# Designing an antibody Fv against a DUF1659 protein

The target is a DUF1659 domain-containing protein from Bacillota: MKTVEKVKLKVSFTINDGEKNVNKSKTYSSINSSASDENLKKAGDAVLTLIEGNNKNVYRIEEAILD

The starting antibody Fv is: VH: QVQLVQSGAEVKKPGASVKLSCKASGFIFEMFEYSWVRQAPGQGLEWMGEILPLAGIANYAQKFQGRVTITADTSTSTAYMELSSLRSEDTAVYYCARIDRVRRRRKRVYVLFTFESWGQGTLVTVSS VL: DIQMTQSPSSLSASVGDKVTITCHASQGIVNTLAWYQQKPGKAPKPLIYADDRLASGVPSRFSGGGSGADYTLTISSLQPEDFATYYCQQDNDETYTFGQGTKVEIK

The site combines a target strand running from K24 to Y28, the loop after it at S29 and S30, and a hydrophobic helix face around V47 and L50. Numbering is sequential along each chain. All structures and binding effects here are computational predictions, with no experimental measurement behind them. Each mutant is compared with the parent sequence, the best design up to that point.

## The strand and its neighboring loop

What does heavy-chain M31F with light-chain E94M do? M31 rests on target L50, while E94 forms a salt bridge with target K8, hydrogen-bonds to S29 and touches T27. Predicted binding is weaker. F31 only grazes L50, and M94 keeps just the T27 contact. The lost polar interactions are a plausible cause, though either substitution could contribute.

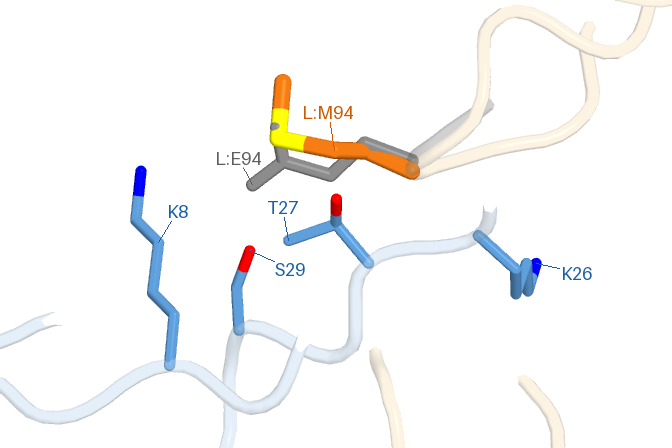
Light-chain E94M, with the old side chain gray, the new one orange, and target K8, K26, T27 and S29 blue. Throughout, dashed lines are the polar contacts of just the one model drawn; the text counts only contacts that most of the models share.

How does heavy-chain I57L fare with light-chain D93E? I57 touches target Y28, and D93 lies against target S25 and K26, pairing backbones with T27. Predicted affinity is higher, and this mutant becomes the parent sequence. L57 also reaches target L9, while E93 keeps the backbone pairing and hydrogen-bonds to S25. Leucine's different branching and glutamate's extra reach may both help.

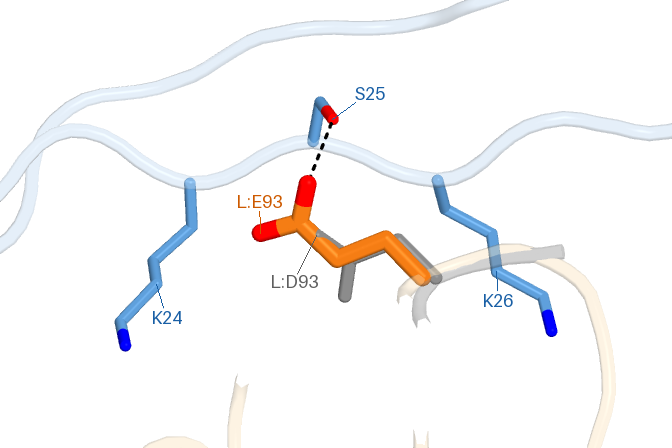
Light-chain D93E with target K24, S25 and K26.

What follows from heavy-chain A58N/N59Q? A58 pairs backbones with target S30. N59 lies against target Y28 and hydrogen-bonds to the T27 and S29 backbones and the S29 side chain. Predicted binding is much weaker. N58 loses the backbone pairing, and Q59 loses the bond to the S29 side chain, suggesting that this loop demands precise geometry.

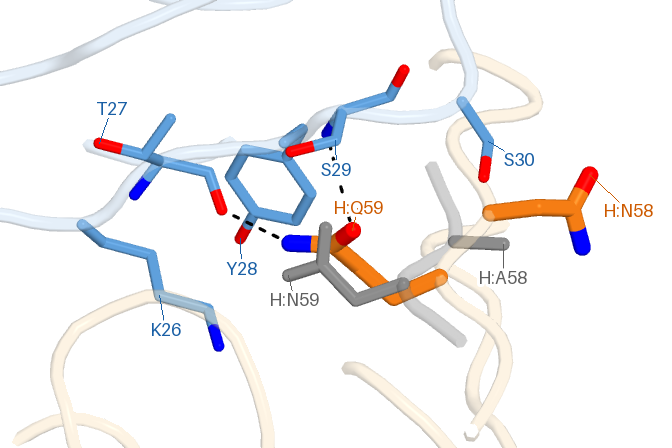
Heavy-chain A58N/N59Q beside target K26 through S30.

What about heavy-chain N59E alone, replacing that same asparagine beside target T27, Y28 and S29? It is computed to be strongly unfavorable. E59 bonds to target S30 but releases the T27 backbone and S29 side chain, and heavy-chain A58 loses its backbone pairing. Unlike an amide, a carboxylate cannot donate hydrogen bonds, which probably helps disrupt this network.

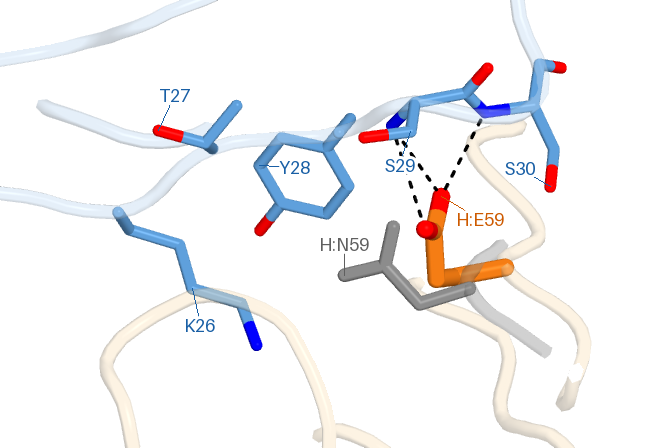
Heavy-chain N59E beside target K26 through S30.

How does the interface respond to heavy-chain V111P with light-chain E94P? V111 touches target I15 and K24. E94 contacts target K8, T27 and S29, and its backbone bonds to K26. Predicted affinity is far lower. P111 has no lasting contact, and P94 merely brushes K26 and T27. Proline lacks a backbone NH and restricts loop shape, which could matter at either position.

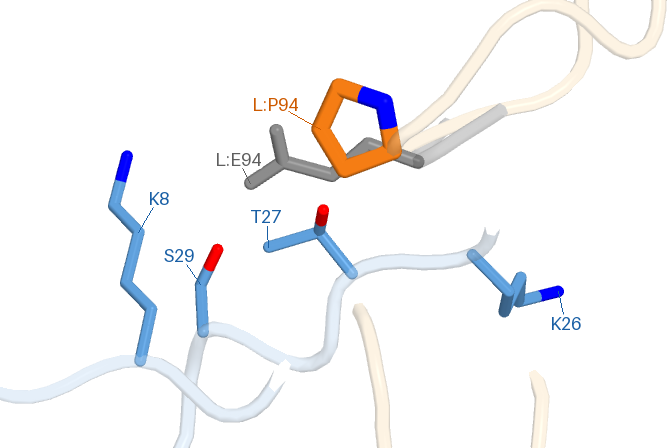
Light-chain E94P with target K8, K26, T27 and S29.

## CDR-H3 and the charged rim

What happens with heavy-chain R104N/R108I? R104 forms a salt bridge with target E52, while R108 forms one with target E19 and touches D17. Predicted binding is essentially unchanged, so the parent sequence stays. Both bridges disappear, although light-chain E93 gains one with target K24. That gain may compensate, or the original pairs may be worth little in competition with water.

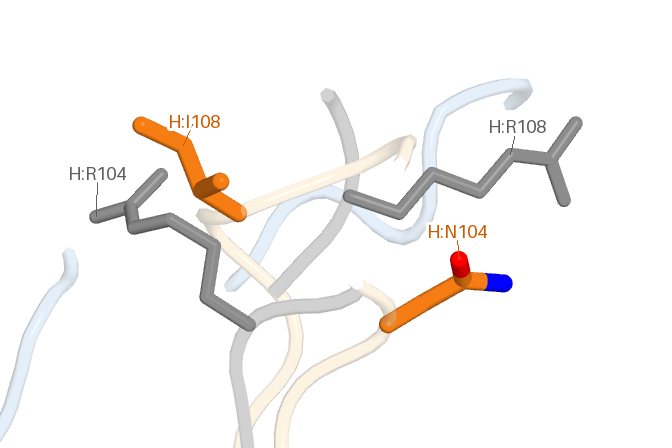
Heavy-chain R104N/R108I, with the old binder laid onto the new pose and no target residue near enough to draw.

And heavy-chain R108V alone, replacing the arginine beside target D17 and E19? Predicted affinity is about the same, and the substitution is not kept. V108 rests against target D17 and G18. The E19 salt bridge again appears dispensable.

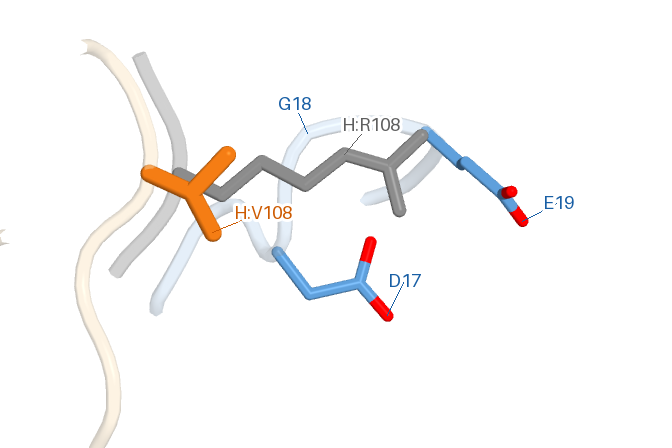
Heavy-chain R108V with target D17, G18 and E19.

What is the effect of heavy-chain M31V with light-chain N31D? The methionine touches target L50, and the asparagine hydrogen-bonds to target K24. The pair is computed to be roughly neutral and is not adopted. Valine still meets L50, and aspartate forms a salt bridge with K24, so each may simply do a comparable job.

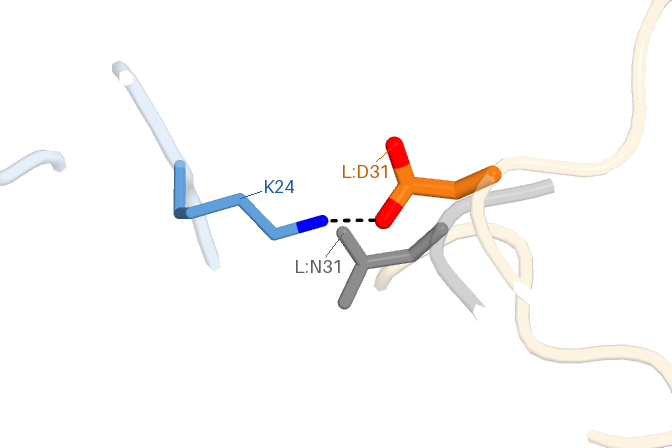
Light-chain N31D with target K24.

Does heavy-chain V102Q matter, given that V102 has no persistent target contact? The substitution is predicted to strengthen binding and joins the parent sequence. Q102 lies against target I51 and E52 and hydrogen-bonds to the E52 backbone. Its longer, amide-tipped side chain probably spans a gap that valine cannot.

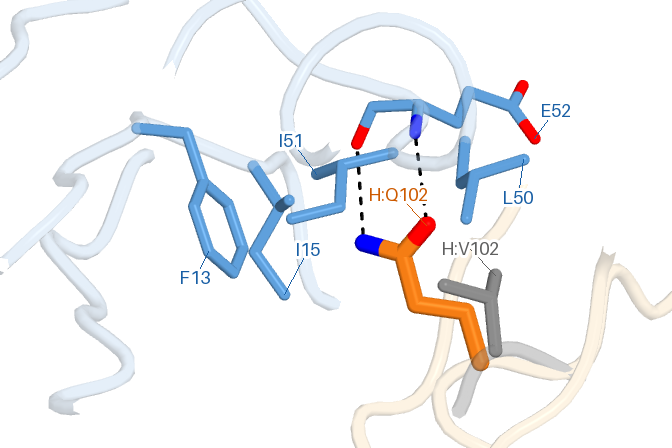
Heavy-chain V102Q with target F13, I15, L50, I51 and E52.

## Around target Y28 and the helix face

What comes of heavy-chain N59D with light-chain E93L? N59 bonds to target T27 and S29, while E93 bonds to target S25 and pairs backbones with T27. Predicted binding is greatly reduced. D59 shifts its bonding toward target S30, much as glutamate does, and L93 keeps the backbone pairing but loses the S25 hydrogen bonds. The resemblance to N59E implicates the carboxylate, though the leucine may add to the cost.

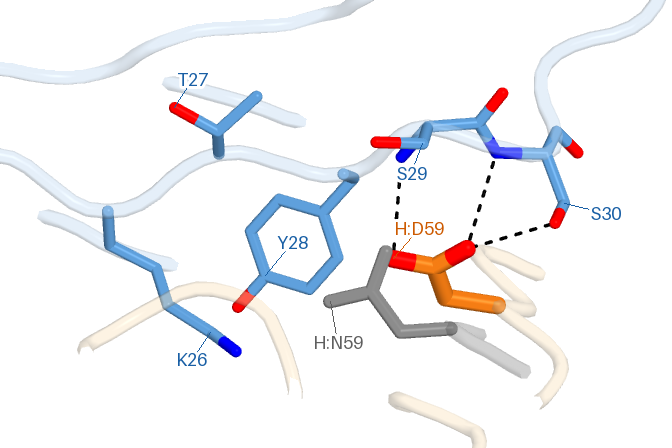
Heavy-chain N59D beside target K26 through S30.

How does heavy-chain E33Y/A58V compare? E33 touches and hydrogen-bonds to target Y28, and the A58 backbone bonds to target S30. Predicted affinity is lower. Y33 keeps the Y28 bond and adds contact with target K26, but V58 loses its backbone bonds and heavy-chain N59 releases the target S29 side chain. Disturbance at this loop is a likely explanation, although neither substitution is tested alone.

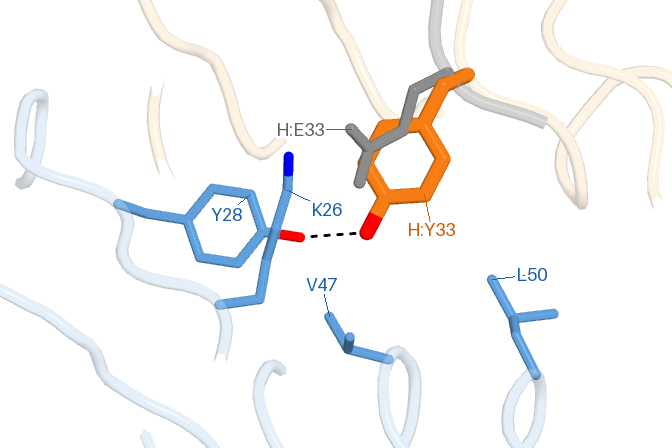
Heavy-chain E33Y with target K26, Y28, V47 and L50.

What do the larger side chains of heavy-chain L52F/V111L do? L52 touches target Y28, V47 and L50, and V111 touches target I15 and K24. Predicted binding is about the same, and the parent sequence stands. F52 trades Y28 for target A46, and L111 adds target F13 and V22. Meanwhile, heavy-chain L54 and R101 lose contact with L50, perhaps offsetting the gains.

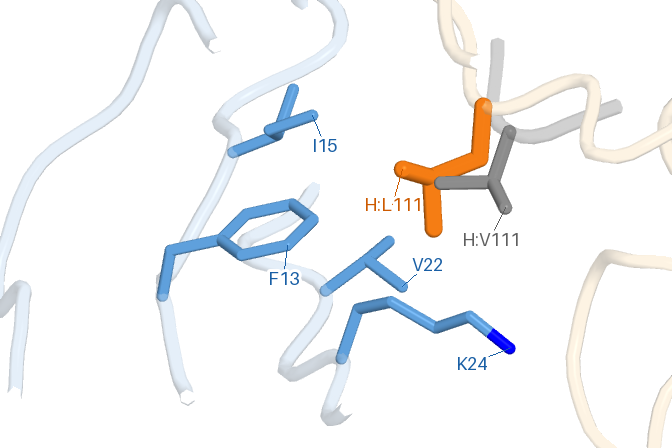
Heavy-chain V111L with target F13, I15, V22 and K24.

Where does heavy-chain M31R/A58K lead? M31 rests on target L50, and A58 holds target S30 through its backbone. Predicted binding is improved, and both substitutions enter the parent sequence. R31 still touches L50, and K58 preserves the backbone pairing. Neither forms a salt bridge, and the contacts do not explain the gain.

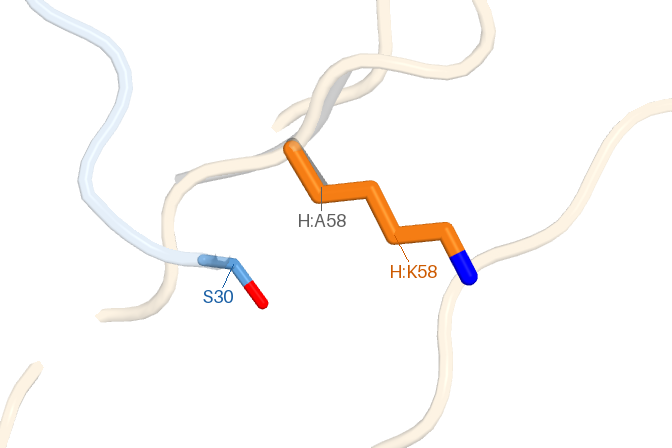
Heavy-chain A58K with target S30.

What changes with heavy-chain L57R/V109L? L57 sits among target L9, Y28 and A43, while V109 touches target E52. The pair is predicted to weaken binding sharply. L109 keeps its contact, but R57 leaves L9 and A43 for target I31 and the S29 backbone. The pose shifts, and heavy-chain E50 loses its salt bridge with target K26. A charged side chain probably suits this hydrophobic patch poorly.

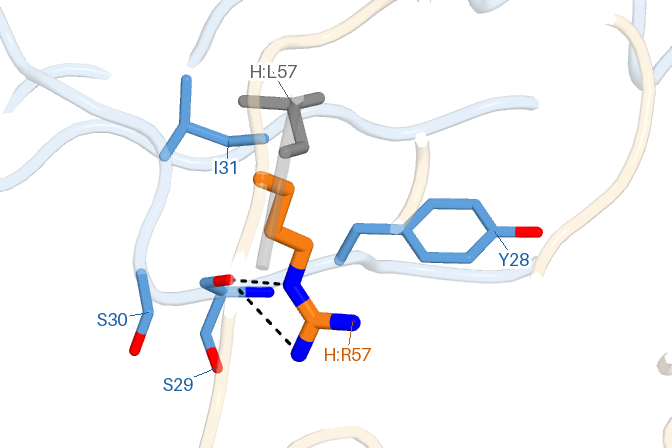
Heavy-chain L57R with target Y28, S29, S30 and I31, the old binder laid onto the new pose.

How does heavy-chain L54Y/N59R perform? L54 covers target A46 and L50, and N59 engages target T27, Y28 and S29. This mutant is computed to be unfavorable. Y54 keeps the helix contacts, whereas R59 loses the asparagine's interactions and sits close to target K26. Missing hydrogen bonds and repulsion between positive charges are the likely causes.

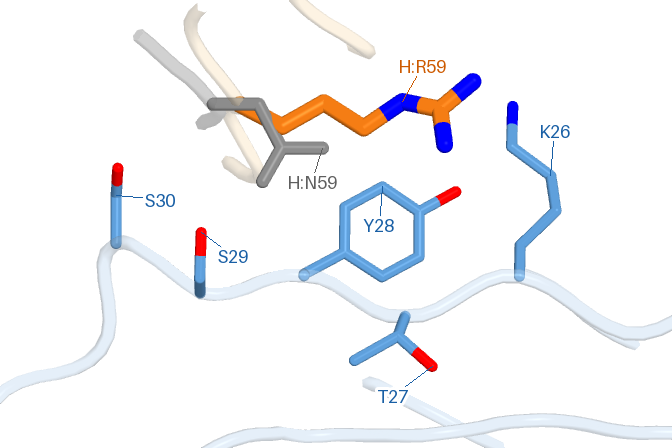
Heavy-chain N59R beside target K26 through S30.

## The whole interface

The best design carries heavy-chain M31R/I57L/A58K/V102Q and light-chain D93E. Its predicted binding is much stronger than that of the starting antibody, and its interface is modelled with confidence.

Its sequence is: VH: QVQLVQSGAEVKKPGASVKLSCKASGFIFERFEYSWVRQAPGQGLEWMGEILPLAGLKNYAQKFQGRVTITADTSTSTAYMELSSLRSEDTAVYYCARIDRQRRRRKRVYVLFTFESWGQGTLVTVSS VL: DIQMTQSPSSLSASVGDKVTITCHASQGIVNTLAWYQQKPGKAPKPLIYADDRLASGVPSRFSGGGSGADYTLTISSLQPEDFATYYCQQDNEETYTFGQGTKVEIK

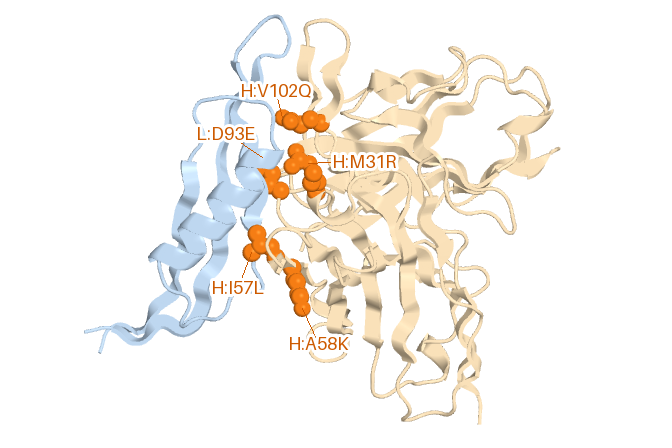
The final complex, with the target pale blue, the binder pale orange and side chains that differ from the start as orange spheres.

Along the target strand and loop, the predictions favor closely fitted hydrogen bonds. They prefer asparagine at heavy-chain 59, an intact backbone pairing between heavy-chain 58 and target S30, as with alanine or lysine, and glutamates at light-chain 93 and 94. Heavy-chain E33 and E50 supply polar partners for target Y28 and K26.

Toward the helix, the favored design uses leucines at heavy-chain 52, 54 and 57. Glutamine at heavy-chain 102, reaching the target E52 backbone, gives the only predicted gain traced to a single substitution. Extra bulk at heavy-chain 52 and 111 brings no net predicted benefit, and the salt bridges from heavy-chain 104 and 108 appear optional.

The predictions argue most directly against an acidic residue at heavy-chain 59. Evidence from paired substitutions also discourages glutamine or arginine there, arginine at heavy-chain 57, asparagine or valine at heavy-chain 58, proline at heavy-chain 111, and nonpolar replacements for the glutamates at light-chain 93 and 94.